# Editing an antibody against Coxiella burnetii GlpE

The starting design was an antibody Fv, a pair of heavy-chain and light-chain variable domains, modelled against the thiosulfate sulfurtransferase GlpE from Coxiella burnetii. All structures and outcomes here are computed predictions, so experiments might tell a different story.

Target sequence: MMYKQISHLEAWELVKKRDIVIADVRDQDSYEEEHIANALHLSMAKLQEYSEKADKEKPVLVYCYHGISSQSVAQHLVEQGFKEVYSLIGGFETWKAHHPTSDANKN

Starting design: VH: EVQLVQSGAEVKKPGSSVKVSCKASGGIFSNGGISWVRQAPGQGLEWMGVIMQVLGRKNYAQKFQGRVTITADESTSTAYMELSSLRSEDTAVYYCARGRGFDFYLAYWGQGTLVTVSS VL: NFMLTQPHSVSESPGKTVTISCTRSSGNSGKFVAQWYQQRPGSAPTTVIYEVDKRASGVPDRFSGSIDSSSNSASLTISGLKTEDEADYYCQSFDDISSGYVFGGGTKLTVL

Backbone model:
Amino acid sequence: MMYKQISHLEAWELVKKRDIVIADVRDQDSYEEEHIANALHLSMAKLQEYSEKADKEKPVLVYCYHGISSQSVAQHLVEQGFKEVYSLIGGFETWKAHHPTSDANKN
Amino acid sequence: EVQLVQSGAEVKKPGSSVKVSCKASGGIFSNGGISWVRQAPGQGLEWMGVIMQVLGRKNYAQKFQGRVTITADESTSTAYMELSSLRSEDTAVYYCARGRGFDFYLAYWGQGTLVTVSS
Amino acid sequence: NFMLTQPHSVSESPGKTVTISCTRSSGNSGKFVAQWYQQRPGSAPTTVIYEVDKRASGVPDRFSGSIDSSSNSASLTISGLKTEDEADYYCQSFDDISSGYVFGGGTKLTVL
């Protein structure tokens, strides 16, 4: 099984149409400052528990700052049996210019 | 605050091996990859390899393939780098450095360990 | 597989602005994401900039990072230059082909 890299436009369509998990793998301070609307923070410390307890049939969109390190996490989730995993091309830096975030004043 | 403390300086003969330790404190040991980076006298930084325990991955720079082994022991919060078949060109300060989370940067650095290889 | 090229040295006067370049060689894919480290003589490196343009904790806002994708280069800019900024500066990036870290050769910054 393999993850898929998707554009911010494709990711936005998924978020609007599907019940998916959005996983932010950046540092805690960056997540707290601003993140994709409704994203959970998936830190390295939380990864094992998430992998053990999560519904692996539910799609997961993984993102980081620029879309590089999220690929490594996406691959790990596939190896842990997750069925539908995406990595966001361009990461949060691209997303925040186009789509809703936790900053309600920008939406 | 994450701190990385390395073992002391070593003097080695050519052809032997060295094993440098790096003990982490002040955080979750596995919350970042542990890299080893060396610096020969008057020279720049040279990455040797990384261990990312949570992801079950190790990677070594091609230059050191077959000579370097990086390991980690979570129970003691200690990482190790062993370099075999030492030559005089391996004389350097060896740093351990740890990333933060899944990022590909080195947020925390040890104090360095001088390894001198002389005949 | 790629190399990072930095100028060997740069110099500038106190209070001025300096820019240190880091150029990634051709042949690798993906966005160029650079990190920057400062190393004073006799000391371990410390992180200045990560993920292109984010400052590490405690780093003053006169330090900034940027990338120019068209020239495959990253820049570290230090404004309001102070004598304590005199150090060696290294850029670093991740090579997704080799799954390895790559450092530039380093730039000695002199503040005169």
């Amino acid at each position: 099984m393999m993850y898929k890299q998707i554009s911010h436009l494709e990711a936005w369509e998924l978020v609007k149409k599907r019940d998916i998990v959005i996983a932010d793998v950046r540092d805690q301070d960056s997540y707290e400052e601003e993140h994709i609307a409704n994203a959970l923070h998936l830190s390295m410390a939380k990864l094992q528990e998430y992998s053990e307890k999560a519904d692996k049939e539910k799609p997961v969109l993984v993102y980081c700052y620029h879309g590089i390190s999220s690929q490594s996490v996406a691959q790990h989730l596939v190896e842990q049996g997750f069925k539908e995993v995406y990595s966001l091309i361009g990461g949060f830096e691209t997303w925040k210019a186009h789509h809703p975030t936790s900053d309600a004043n920008k939406n | 605050e994450v701190q990385l403390v390395q073992s002391g300086a070593e003097v080695k003969k050519p052809g032997s091996s060295v094993k440098v330790s790096c003990k982490a404190s002040g955080g979750i040991f596995s919350n970042g990859g542990i890299s080893w980076v060396r610096q020969a006298p008057g020279q720049g930084l040279e990455w040797m390899g990384v261990i990312m325990q949570v992801l079950g991955r190790k990677n070594y720079a091609q230059k050191f393939q077959g000579r370097v082994t990086i390991t980690a022991d979570e129970s003691t919060s200690t990482a190790y780098m062993e370099l075999s078949s030492l030559r005089s060109e391996d004389t350097a300060v060896y740093y351990c450095a740890r990333g933060r989370g899944f990022d590909f940067y080195l947020a925390y650095w040890g104090q360095g360990t001088l390894v001198t290889v002389s005949s | 597989n790629f190399m990072l090229t930095q100028p060997h040295s740069v110099s500038e006067s106190p209070g001025k602005t300096v820019t240190i370049s880091c150029t990634r060689s051709s042949g690798n894919s993906g966005k160029f994401v650079a990190q920057w480290y400062q190393q004073r003589p006799g000391s371990a490196p410390t992180t200045v900039i990560y993920e292109v343009d984010k400052r590490a904790s405690g780093v003053p806002d006169r330090f900034s990072g940027s990338i120019d994708s068209s020239s495959n280069s990253a820049s570290l800019t230090i404004s309001g230059l102070k004598t304590e900024d005199e150090a060696d500066y290294y850029c670093q990036s991740f090579d997704d082909i080799s799954s390895g870290y790559v450092f530039g050769g380093g730039t000695k910054l002199t503040v005169l």

Residues are numbered sequentially along each chain, not by an antibody numbering scheme.

Heavy-chain Phe102, in the CDR-H3 loop, sat in a largely hydrophobic patch formed by the target's Val25, Ser43, Met44, Leu47 and Val73. Heavy-chain Val54 also covered target Met44 and Leu47, heavy-chain Leu55 leaned on target His76, and heavy-chain Phe104 lay against target Ile68 and Ser69. Two heavy-chain arginines made salt bridges, Arg57 to target Glu79 and Arg100 to target Asp27. The light chain gathered mostly around the target's Tyr65 and His66.

Variant 1. The light chain received threonine in place of Val52 and arginine in place of Lys54, and the result scored about level with the start. Thr52 gave up the valine's contact with target His66. Arg54 stayed against target Tyr65, hydrogen-bonded to Ser30 and formed salt bridges with Glu33 and Glu93, though it also approached the target's positive Arg26. Elsewhere, heavy-chain Arg100 let go of target Asp27. Gains and losses may have cancelled, and the start remained the best design so far.

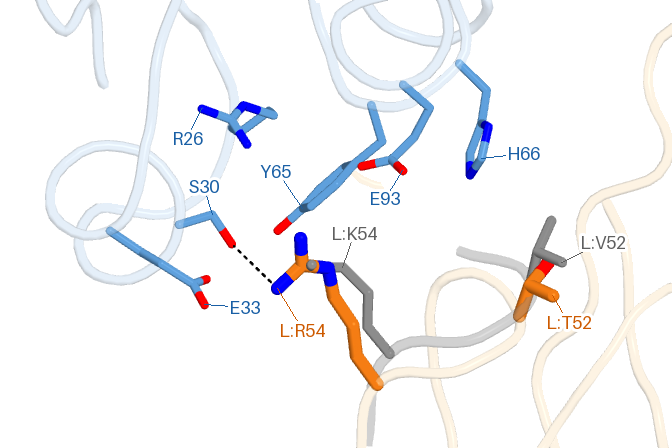
Light-chain arginine in place of Lys54 and threonine in place of Val52, with old side chains gray, new ones orange, and target Arg26, Ser30, Glu33, Tyr65, His66 and Glu93 blue. The close-ups each come from a single predicted structure, whose polar contacts are dashed; some don't hold up in repeat predictions, and the text doesn't count them.

Variant 2. Methionine in place of heavy-chain Asn31, with lysine in place of light-chain Tyr50, left the prediction essentially unchanged. The methionine settled against target Met44 and Ala45, which the asparagine had only grazed. The lysine traded a hydrogen bond to target Asp27 and contact with target Tyr65 for a salt bridge to Asp27, while heavy-chain Arg100 moved its own bridge to target Asp29. Neither edit was kept.

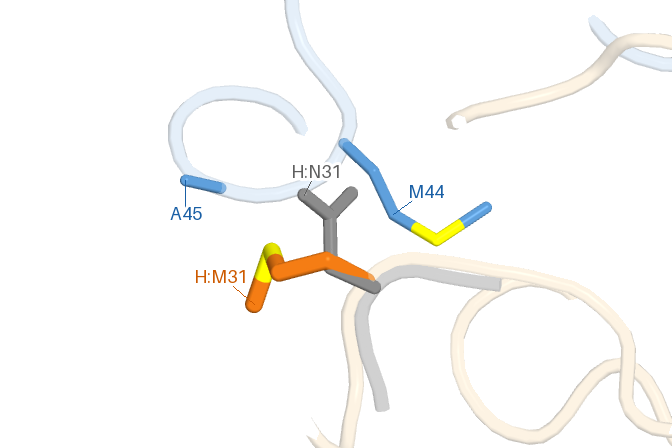
Methionine in place of heavy-chain Asn31, with target Met44 and Ala45.

Variant 3. Tyrosine in place of heavy-chain Arg57 and glutamate in place of light-chain Val33 were together predicted to destabilize the complex severely. Arg57 had bonded to target Ser72 and Glu79, and Val33 had rested on target His66. Removing a charge pair while putting a charge at a packing position could be costly, but the new pose was too uncertain to support an explanation.

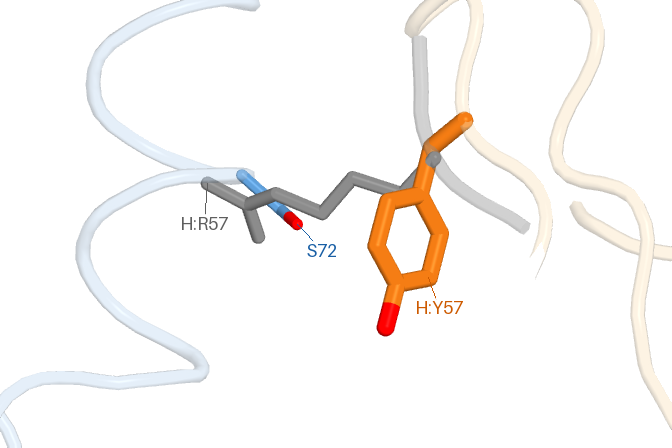
Tyrosine in place of heavy-chain Arg57, with target Ser72 and the old binder laid onto the new pose.

Variant 4. With tryptophan in place of heavy-chain Met52 and histidine in place of light-chain Val33, the design scored below the start. The tryptophan made fuller contact with target Met44, and the histidine reached target Ile68 as well as His66. However, heavy-chain Arg57 lost its hydrogen bond to target Ser72, heavy-chain Arg100 left target Asp27, and light-chain Asp53 and Lys54 each neared a like charge on the target. The larger rings may have gained their contacts by disturbing the wider fit.

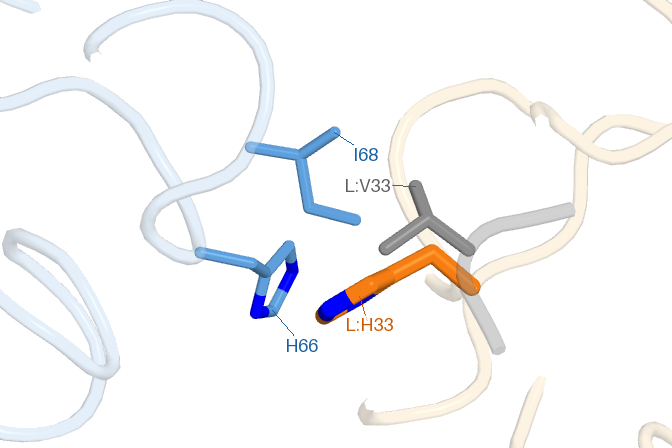
Histidine in place of light-chain Val33, with target His66 and Ile68.

Variant 5. The heavy chain took glutamate in place of Asn31 and tyrosine in place of Phe104, and this pair came out ahead in the prediction. Glu31 only skimmed target Ser43, Met44 and Ala45, while Tyr104 covered target Ile68 and Ser69 as before. A ring bearing a hydroxyl plausibly suits that partly polar surface, but the contacts changed too little to explain the gain or credit either edit. Both were carried forward into the new best design so far.

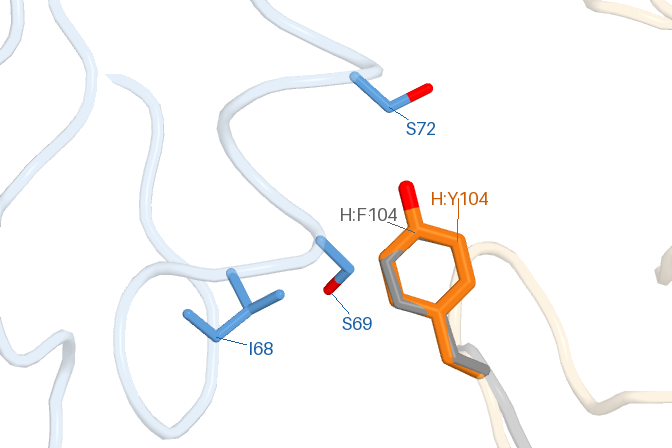
Tyrosine in place of heavy-chain Phe104, with target Ile68, Ser69 and Ser72.

Variant 6. For histidine in place of heavy-chain Leu55 and tryptophan in place of heavy-chain Phe102, the predicted effect was strongly negative. The leucine had touched target His76, and the phenylalanine had occupied the patch around target Met44, Leu47 and Val73. Tryptophan may be too large there, or histidine a poor substitute for leucine. Without a reliable new pose, both ideas remained guesses.

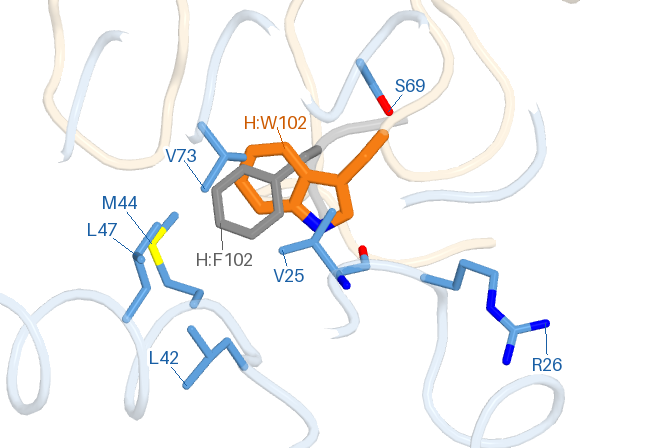
Tryptophan in place of heavy-chain Phe102, with target residues including Val25, Met44, Leu47 and Val73.

Variant 7. Threonine in place of heavy-chain Gln53, combined with proline in place of light-chain Lys31, scored far below the best design so far. Heavy-chain position 53 had no lasting target contact before or after. The proline lay against target Ile68, whereas the lysine had met His66, and heavy-chain Arg57 lost a hydrogen bond to the backbone of target Ser72. These modest shifts did not account for so large a drop.

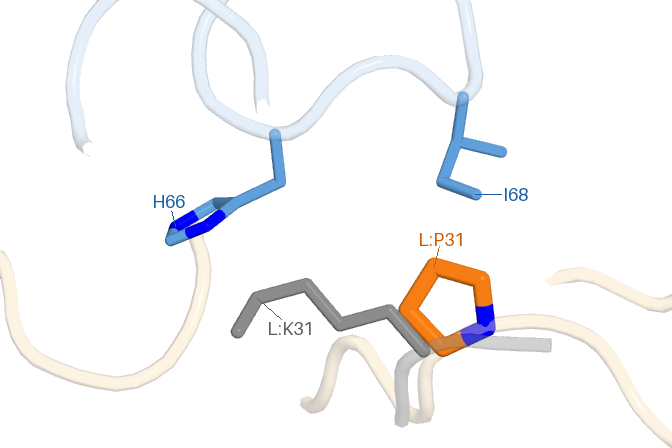
Proline in place of light-chain Lys31, with target His66 and Ile68.

Variant 8. Threonine in place of both heavy-chain Ile28 and light-chain Asp96 was predicted to stabilize the complex. Both positions were at the fringe of the interface. Thr28 lost a faint contact with target Ala45, and Thr96 brushed target Ile68 in addition to Gln71. Removing a charge near a hydrophobic side chain might have helped, although such light contacts offered little evidence. This became the best design so far.

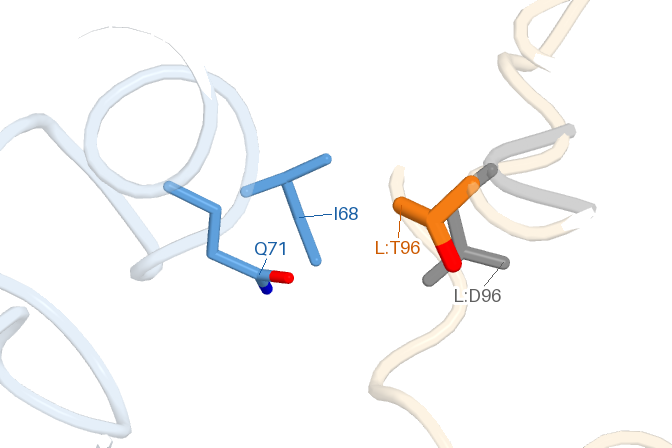
Threonine in place of light-chain Asp96, with target Ile68 and Gln71.

Variant 9. A design with isoleucine in place of heavy-chain Val54 and proline in place of light-chain Val52 came out far behind in the prediction. The isoleucine still met target Met44, but the proline hardly reached target His66. Neighbouring light-chain Glu51 exchanged its backbone hydrogen bond with that histidine for a different hydrogen bond, and heavy-chain Arg100 lost target Asp27. Proline restricts the backbone and may have reshaped CDR-L2, though its effect was not isolated.

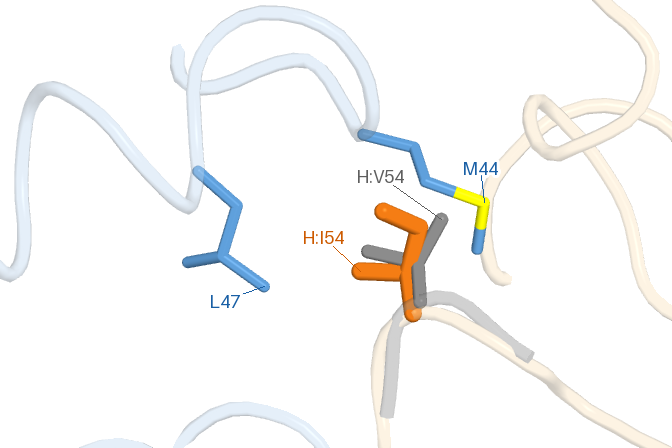
Isoleucine in place of heavy-chain Val54, with target Met44 and Leu47.

Variant 10. Lysine in place of heavy-chain Asp103 and valine in place of light-chain Lys54 had a large negative predicted effect. Lys103 touched target Tyr65 and paired with target Asp27, but heavy-chain Arg100 lost that same partner, so one salt bridge merely replaced another. Meanwhile, the short valine kept neither Lys54's contact with target Tyr65 nor its salt bridge to target Glu93.

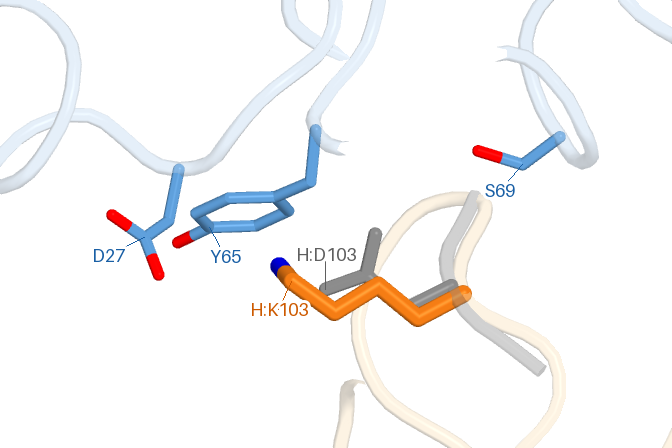
Lysine in place of heavy-chain Asp103, with target Asp27, Tyr65 and Ser69.

Variant 11. Two heavy-chain edits, phenylalanine in place of Gly32 and asparagine in place of Arg57, were predicted to destabilize the complex greatly. The shorter, neutral asparagine lost the arginine's hydrogen bonds to target Ser72 and its salt bridge to target Glu79. The phenylalanine, like the glycine, scarcely met target Met44, so its bulk added little contact and may have strained the loop.

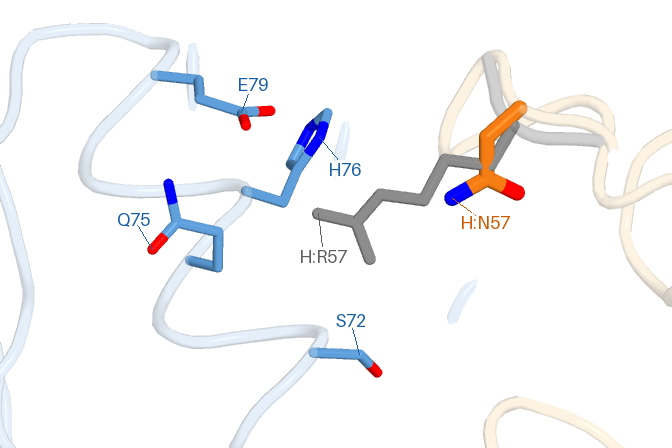
Asparagine in place of heavy-chain Arg57, with target Ser72, Gln75, His76 and Glu79.

Variant 12. With tyrosine in place of both Gly32 and Arg100 in the heavy chain, the design scored far below the best design so far. Tyr100 stayed against target Asp27 but, being uncharged, could not keep the salt bridge. Tyr32 only grazed target Met44. As in variant 11, a ring had replaced this glycine while an arginine was removed, so the two possible costs could not be separated.

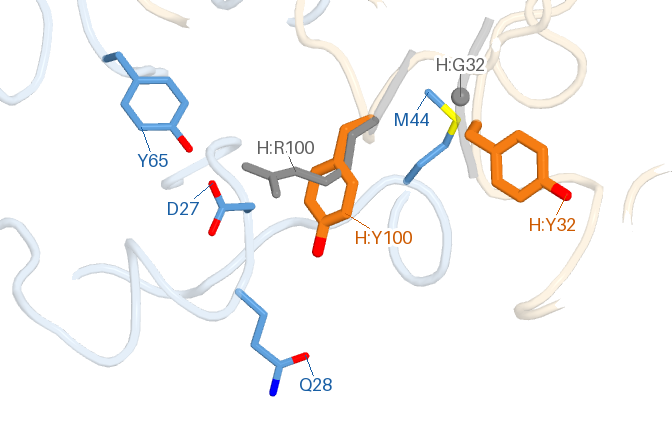
Tyrosine in place of heavy-chain Arg100 and Gly32, with target Asp27, Gln28, Met44 and Tyr65.

Variant 13. Proline in place of Lys31 and arginine in place of Lys54, both in the light chain, came out slightly ahead in the prediction. Pro31 exchanged the lysine's hydrogen bond and packing at target His66 for contact with target Ile68. Arg54 held on to target Tyr65 without the salt bridge to target Glu93, and heavy-chain Val54 regained target Leu47. The added hydrophobic contact may have just outweighed the polar losses, and both edits were kept. The same proline had appeared in variant 7, suggesting that the drop there involved heavy-chain Thr53 or the different surrounding sequence.

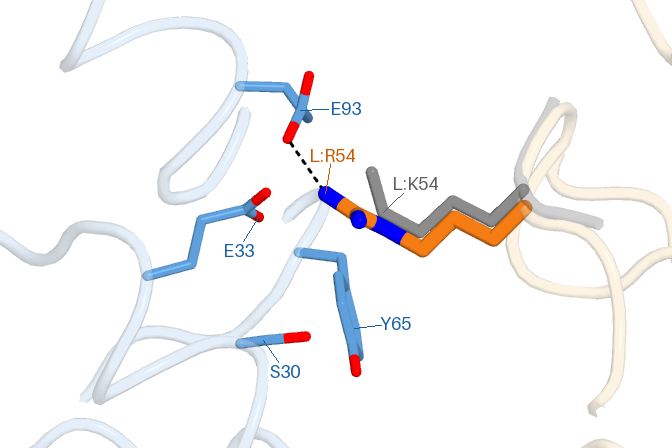
Arginine in place of light-chain Lys54, with target Ser30, Glu33, Tyr65 and Glu93.

Variant 14. Leucine in place of heavy-chain Arg57 and serine in place of heavy-chain Asp103 scored about the same as the best design so far. The leucine gave up the bonds to target Ser72 and Glu79, while the serine removed a negative charge close to target Asp27. That relief may have offset the loss, helped by a new salt bridge from heavy-chain Arg100 to target Asp29 and extra packing by heavy-chain Met52 and Leu55. The edits were not carried forward.

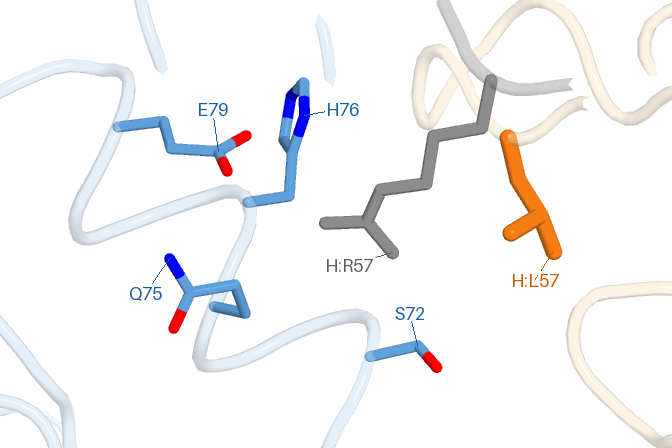
Leucine in place of heavy-chain Arg57, with target Ser72, Gln75, His76 and Glu79.

The best design overall was variant 13, which scored far above the start and had a confidently predicted interface. It carried heavy-chain Thr28, Glu31 and Tyr104, and light-chain Pro31, Arg54 and Thr96.

Final design: VH: EVQLVQSGAEVKKPGSSVKVSCKASGGTFSEGGISWVRQAPGQGLEWMGVIMQVLGRKNYAQKFQGRVTITADESTSTAYMELSSLRSEDTAVYYCARGRGFDYYLAYWGQGTLVTVSS VL: NFMLTQPHSVSESPGKTVTISCTRSSGNSGPFVAQWYQQRPGSAPTTVIYEVDRRASGVPDRFSGSIDSSSNSASLTISGLKTEDEADYYCQSFDTISSGYVFGGGTKLTVL

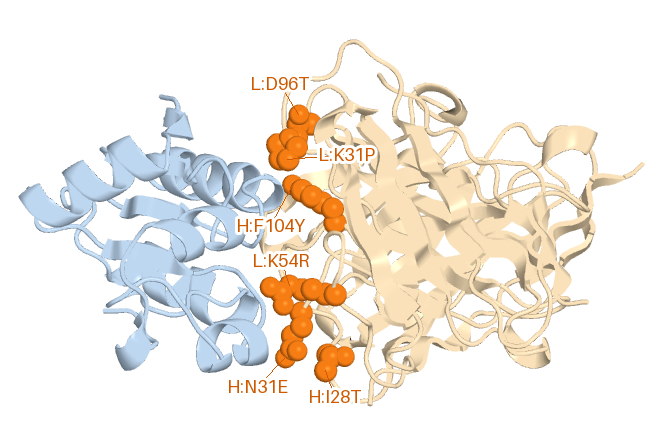
The whole final complex, with the target pale blue, the binder pale orange and side chains that differ from the start as orange spheres.

Against this target, the predictions favored a hydrophobic centre supplied by the heavy chain: Phe102 and Val54 on target Met44 and Leu47, Leu55 on target His76, and an aromatic ring at 104 over target Ile68 and Ser69. On the light chain, they favored compact valines at 33 and 52 and a hydrogen-bonding Glu51 around target His66, with a long, positive side chain at 54 along target Tyr65. Heavy-chain Arg57 and Arg100 matched the target's acidic Glu79 and Asp27, although either bridge could be lost at little predicted cost in some variants that gained other contacts.

Because the edits came in pairs, the cautions are tentative. The predictions disfavored designs with bulkier side chains at heavy-chain 32, 52, 54 or 102, threonine at heavy-chain 53, lysine at heavy-chain 103, larger polar residues at light-chain 33, or proline at light-chain 52. They favored keeping the central packing intact and making modest changes around its rim.